The target is a YHS domain-containing protein.

Target sequence: MKKLVLLVLILVFGVSSAQNDAKRASQYNLENKTAIQGYDPVGYFSQGKAVKGKKGISASYQGVIYNFSSGENKNAFLKNPSKYEPQYGGWCAYAMGSAGEKVEINPETFKITDGKLFLFYNAFFNNTLKSWNKDEVNLKTQADDNWKKIYK

Starting binder: EEEEEEMEEEEEEAERKTDELLDVLQEDYKRYLELKRREGLFNEEEREEFRRMRRRLKSRLFIYREFQRELKELRKRLKRLRRRLRRRRRRR

Co-folded model of the target and the binder:
Amino acid sequence: MKKLVLLVLILVFGVSSAQNDAKRASQYNLENKTAIQGYDPVGYFSQGKAVKGKKGISASYQGVIYNFSSGENKNAFLKNPSKYEPQYGGWCAYAMGSAGEKVEINPETFKITDGKLFLFYNAFFNNTLKSWNKDEVNLKTQADDNWKKIYK
Amino acid sequence: EEEEEEMEEEEEEAERKTDELLDVLQEDYKRYLELKRREGLFNEEEREEFRRMRRRLKSRLFIYREFQRELKELRKRLKRLRRRLRRRRRRR
Repeated sequence: MKKLVLLVLILVFGVSSAQNDAKRASQYNLENKTAIQGYDPVGYFSQGKAVKGKKGISASYQGVIYNFSSGENKNAFLKNPSKYEPQYGGWCAYAMGSAGEKVEINPETFKITDGKLFLFYNAFFNNTLKSWNKDEVNLKTQADDNWKKIYK
Repeated sequence: EEEEEEMEEEEEEAERKTDELLDVLQEDYKRYLELKRREGLFNEEEREEFRRMRRRLKSRLFIYREFQRELKELRKRLKRLRRRLRRRRRRR
């Protein structure tokens, strides 16, 4: 009885964790399971700019692979992953706010607001960060709500 | 007026951007259809490239809809301005 209950708890925990990883991997903006097109998520915060990561310096966090430009940045990420992960799975914040759509980003077009990383589409003479800045409070509220609907 | 000229230039630029993106979308869609016919035959590298192509097409469609919306709004504003200016000329 007690061993069977313990075995069931282990199986339920293992299945729940694998389901979470698969859900994140399916919803996040990934290329070859790698987020932010291989840019270093910590570099935005520590260096204030977009820095490409290296394939040899990477970590997997709940189904998502991140590349880092240094071992120091990798260690910082592992200590507190949720601090450095991009909002809305790494999809364009403007498109998520305005239409609830998953739109690709330019890793070099970003904004940090209230300690959180936001990424933006920027191509074909359309820098959506500029559009975001014109109505950021409303767009962020809408993006948070839309992402919640998509992710859940 | 100078305001009308500025609005006309803005509308022309918005139209040019919209037409340019439409041309790109038509080429993207042709390539997408060609790849999709062979989708079942892709190796892992080709599958990843196809996923990237789909994302790019979907993203550009979103931006195209944004451009169309901007163009329609600019055209409405320009029409209202021209009507206002014609009324002012008749009163003089």

All structures and binding changes described here were predicted by computation, and none was confirmed by measurement.

## Round 1: E48N+R52N+R56K+S59R

These mutations sat on the binder's second helix. E48 and R52 had engaged the target's E31, R56 had grazed its E104, and S59 had hydrogen-bonded to the E104 backbone. The variant was predicted to bind much more weakly than the starting design and could not be placed reliably. Arginine may have been too large for serine's close-fitting site.

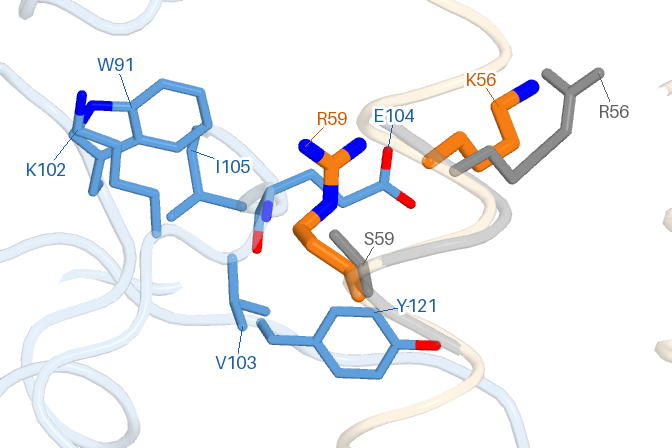
S59R and R56K, laid onto the earlier pose near target V103, E104 and Y121, with old side chains gray, new ones orange and target residues blue. Dashes in these pictures mark polar contacts in a single prediction; a bond that most other predictions lack is treated as absent in the text.

## Round 2: R55K+E66D+F67N

Also on the second helix, R55 had contacted the target's L30, E31 and W91, E66 had hydrogen-bonded to its Y94, and F67 had rested against its N126. Predicted affinity increased, making this the incumbent. K55 kept arginine's partners and added target N29 and E104, D66 lay against Y94 while retaining the hydrogen bond, and N67 hydrogen-bonded to N126. Shorter polar side chains may have fitted better, though their contributions could not be separated.

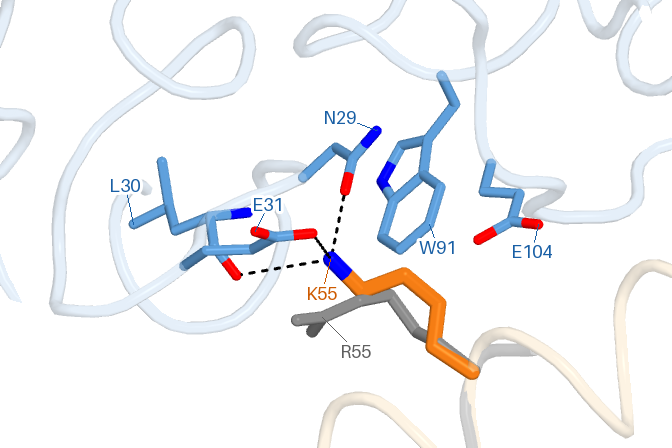
R55K with target N29, L30, E31, W91 and E104.

## Round 3: K17N+E20Y+S59N+R60N

On the first helix, K17 and E20 had touched the target's F125. On the second, S59 had bonded to the target's E104 backbone and R60 had met its F124. Predicted binding was weaker. Despite new contacts from N17, Y20 and N60, the binder shifted and N59 lost the backbone bond, perhaps because asparagine needed more room than serine.

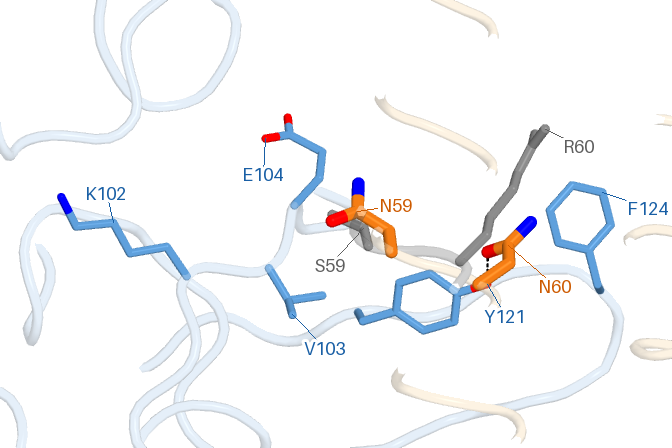
S59N and R60N near target V103, E104, Y121 and F124.

## Round 4: R52H+R60L+F62N

R52 had leaned on the target's E31 and R60 on its F124, while F62 had covered a patch around its Y94, A95, A99 and V103. Predicted affinity decreased sharply, and no dependable binding arrangement emerged. A small polar amide was probably a poor substitute for a ring on that largely hydrophobic surface.

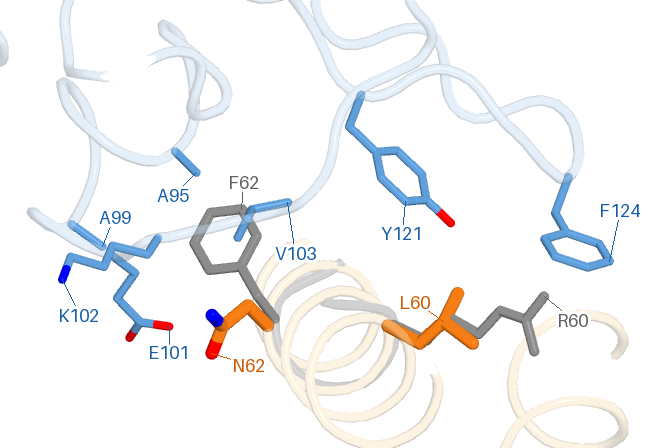
F62N and R60L, laid onto the earlier pose near target A95, A99, V103 and F124.

## Round 5: E20K+E48W+N67Y

E20 had touched the target's F125, E48 had hydrogen-bonded to its N32 backbone, and N67 had bonded to its N126. This combination was predicted to bind far more weakly. K20 stayed against F125 and Y67 found backbone hydrogen bonds at target F124 and N126, but W48 only brushed N32. Losing E48's bond may have mattered, although the contacts hardly explained so large a drop.

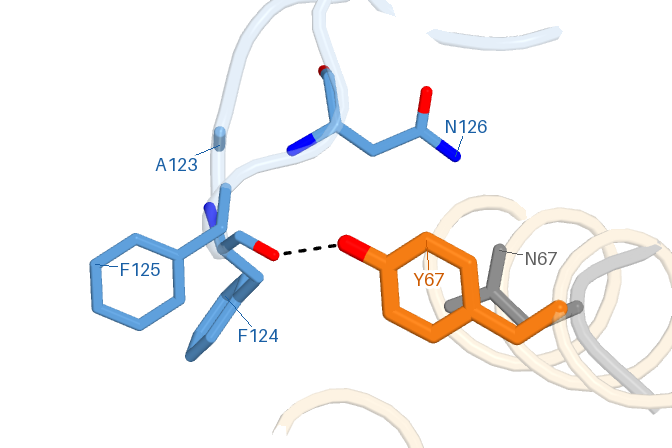
N67Y beside target F124, F125 and N126.

## Round 6: R52N+K55M+D66W+R69Y

R52 and K55 had engaged the target's E31, the lysine through a salt bridge. D66 had bonded to the target's Y94, which R69 had grazed. Predicted affinity decreased. W66 kept a bond to Y94, but the binder shifted and M55 retained only target W91. Methionine resembles lysine's hydrocarbon stem without its charged tip, a likely reason the polar contacts vanished.

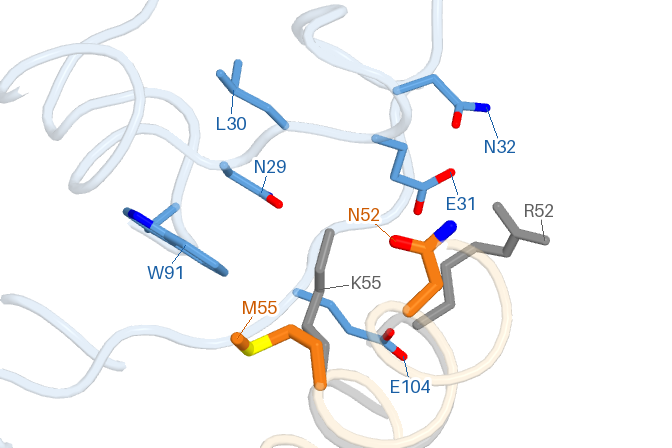
K55M and R52N near target N29, L30, E31 and W91.

## Round 7: E2R+E20Y+L21T+V24K

Along the first helix, E20 had met the target's F125, L21 and V24 had met its F124, and E2 had no lasting partner. The variant was predicted to bind more tightly and became the incumbent. Y20 reached both phenylalanines and T21 hydrogen-bonded to target N126, while K24 only skimmed F124 and R2 stayed free. Aromatic contact plus a new polar link plausibly explained the gain.

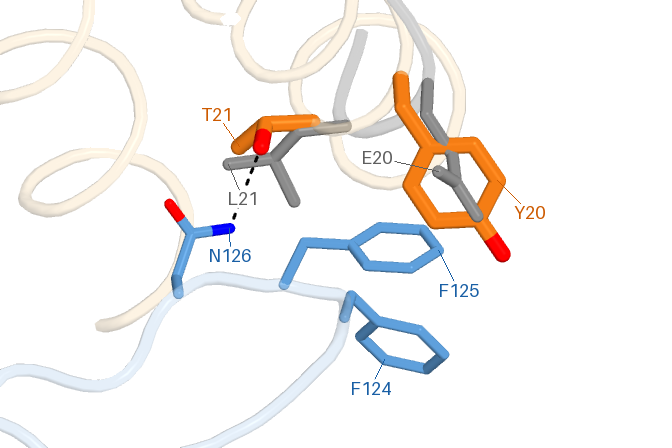
E20Y and L21T with target F124, F125 and N126.

## Round 8: E48D+R56L+K58Q+F62W

E48 had bonded to the target's N32 backbone, R56 and K58 had brushed its E104 and K102, and F62 had covered the hydrophobic patch. Predicted binding was essentially unchanged, so the incumbent stayed. W62 extended to target S98 and E101, but D48, L56 and Q58 had no stable partners, and binder R65 lost its salt bridge to E101. Gains and losses may have cancelled.

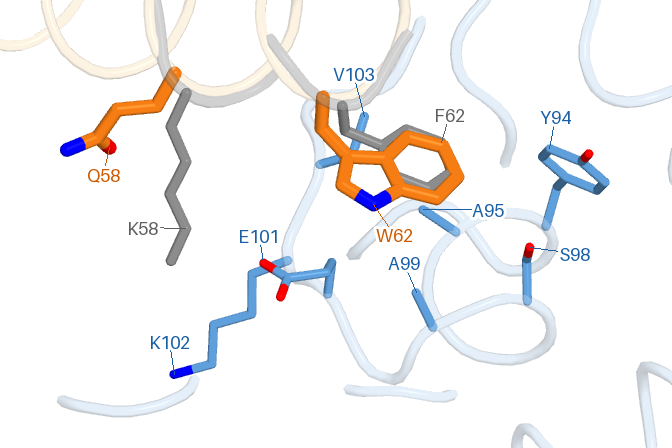
F62W and K58Q near target Y94, A95, A99, K102 and V103.

## Round 9: E1S+K17N+Y20F+L74I

K17 had lain against the target's F125 and N126, and Y20 against its F124 and F125. Neither E1 nor L74 had made lasting contact. Predicted binding was stronger, and the variant took over as incumbent. N17 hydrogen-bonded to N126, F20 kept both aromatic partners, and S1 and I74 remained unengaged. The amide pairing may have helped, though K17N had also appeared in round 3's unsuccessful combination.

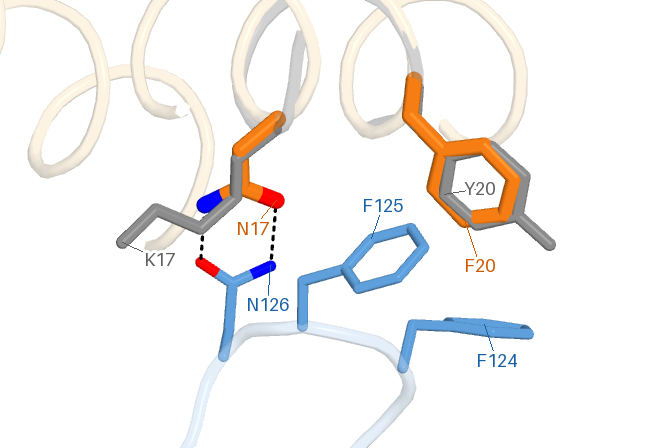
K17N and Y20F with target F124, F125 and N126.

## Round 10: N17F+F20Q+R65L+N67H

N17 and N67 had bonded to the target's N126, F20 had spanned its F124 and F125, and R65 had paired with its E101. Predicted affinity fell steeply. H67 preserved a bond to N126, but F17 merely rested on F125, Q20 lost F124, and L65 lost the salt bridge. Giving up aromatic and polar contacts together probably outweighed anything F17 offered.

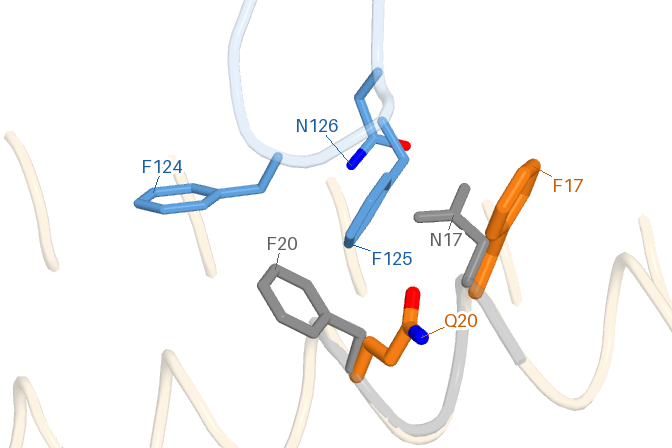
F20Q and N17F beside target F124, F125 and N126.

## Round 11: K55Y+R60M+N67T

K55 had made polar contacts with the target's N29, L30 and E31, R60 had skimmed its Y121 and F124, and N67 had bonded to its N126. The design was predicted to bind more weakly. Y55 touched target W91 and K102 but lost lysine's polar links, while M60 and T67 made only glancing contact. As in round 6, position 55 seemed to miss its charge.

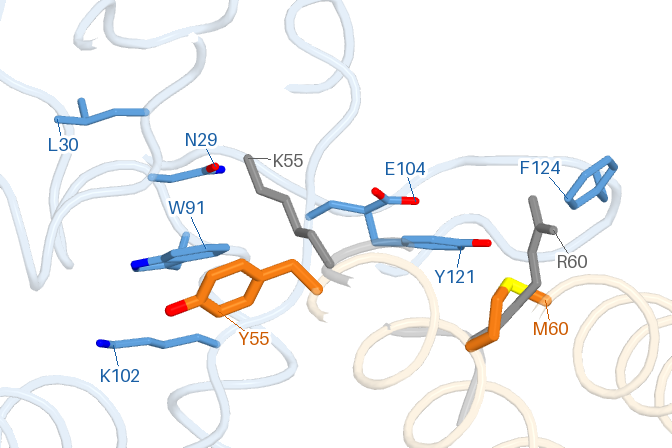
K55Y and R60M near target N29, L30, W91, Y121 and F124.

## Round 12: N17Y+K24E+E48M+I63V

N17 and E48 had hydrogen-bonded to the target's N126 and N32, K24 had touched its F124, and I63 had sat against its Y121 and N126. Predicted binding was much weaker. V63 kept its partners, but both hydrogen bonds disappeared and E24 disengaged. Binder R16 also ended up near the target's K130 and K134, where like charges may have repelled.

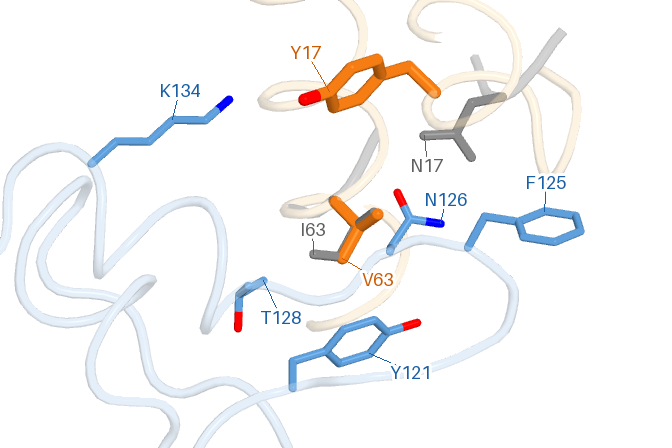
I63V and N17Y near target Y121, N126 and K134.

## Round 13: K24P+R37K+R52L+N67D

K24 had touched the target's F124, R52 its E31 and N67 its N126, while R37 had no steady partner. A large decrease in predicted affinity followed. L52 and D67 kept their contacts, but P24 left F124 and binder N17 lost its bond to N126. Proline cannot donate a backbone hydrogen bond and may have distorted the first helix.

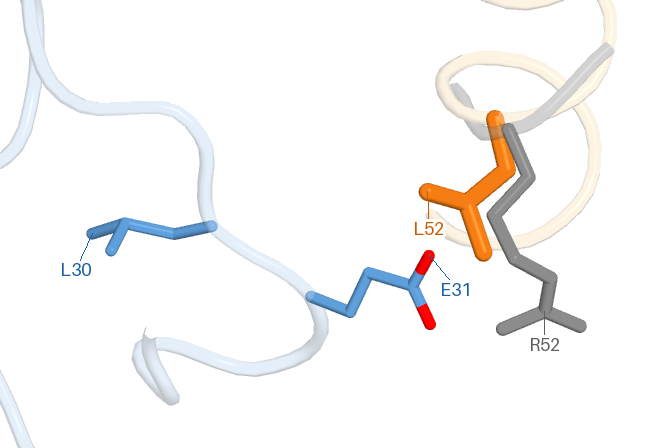
R52L beside target L30 and E31.

## Round 14: N17M+R52M+S59N+F62M

N17 and S59 had hydrogen-bonded to the target's N126 and E104, R52 had met its E31, and F62 had occupied the hydrophobic patch. The variant was predicted to bind far more weakly, with its placement uncertain. Flexible methionine may have replaced the ring poorly, and N59 may again have been crowded.

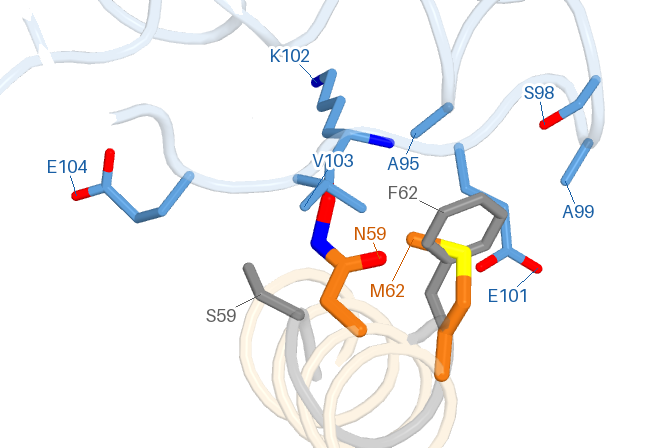
S59N and F62M near target A95, A99, V103 and E104.

## Round 15: F20W+R60K+F62L+R69E

F20 had contacted the target's F124 and F125, R60 had grazed its Y121 and F124, F62 had covered the hydrophobic patch, and R69 had bonded to its Y94. Predicted affinity dropped greatly, leaving no trustworthy model of the complex. Every variant without a ring at position 62 had fared this way, suggesting that hydrophobicity alone was insufficient, though other mutations always came along.

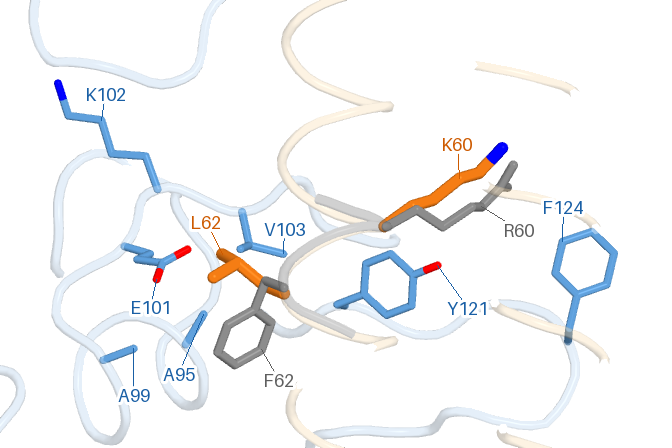
F62L and R60K, laid onto the earlier pose near target A95, A99, V103 and Y121.

## Round 16: E3R+F20Y+R52L+K55R

F20 had met the target's F124 and F125, R52 its E31, and K55 its N29, L30, E31, W91 and E104. E3 had been unengaged. Predicted binding was weaker. Most contacts survived, but R55 lost E104. Positions 20 and 55 had reverted to earlier residues, consistent with a preference for phenylalanine and lysine, although the contacts explained little.

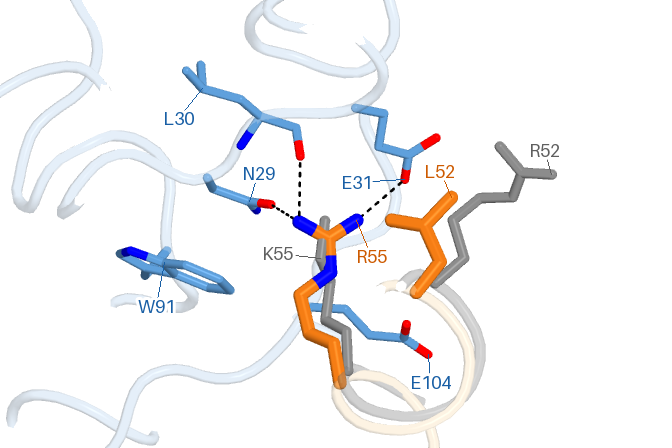
K55R and R52L near target L30, E31, W91 and E104.

## What this target wants

The best design was the incumbent from round 9, predicted to bind far more tightly than the start. It carried E1S+E2R+K17N+E20F+L21T+V24K+R55K+E66D+F67N+L74I.

Final binder: SREEEEMEEEEEEAERNTDFTLDKLQEDYKRYLELKRREGLFNEEEREEFRRMRKRLKSRLFIYRDNQRELKEIRKRLKRLRRRLRRRRRRR

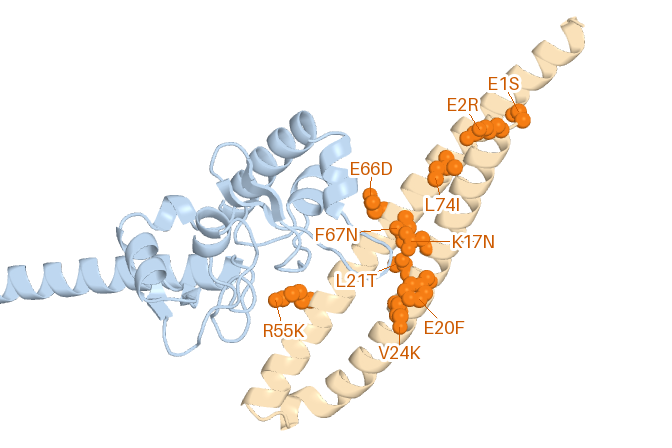
The final complex, with the target pale blue, the binder pale orange and side chains that differ from the start as orange spheres.

Because mutations always came in groups, each preference is an inference. The predictions favored aromatic rings at binder position 20, against target F124 and F125, and at position 62, over target Y94, A95, A99 and V103. Around those rings they favored compact polar residues: N17, T21 and N67 for the target's N126, S59 for its E104 backbone, and D66 for its Y94.

They also favored lysine at binder position 55, with its stem against target W91 and its charge near E31. In the final model, binder E48 bonded to the target's N32 backbone, I63 rested on its Y121, and R56 and R65 formed salt bridges with its E104 and E101.

The predictions argued against removing the ring at binder position 62, enlarging S59, neutralizing K55, putting bulky residues at position 17, or placing proline within the first helix.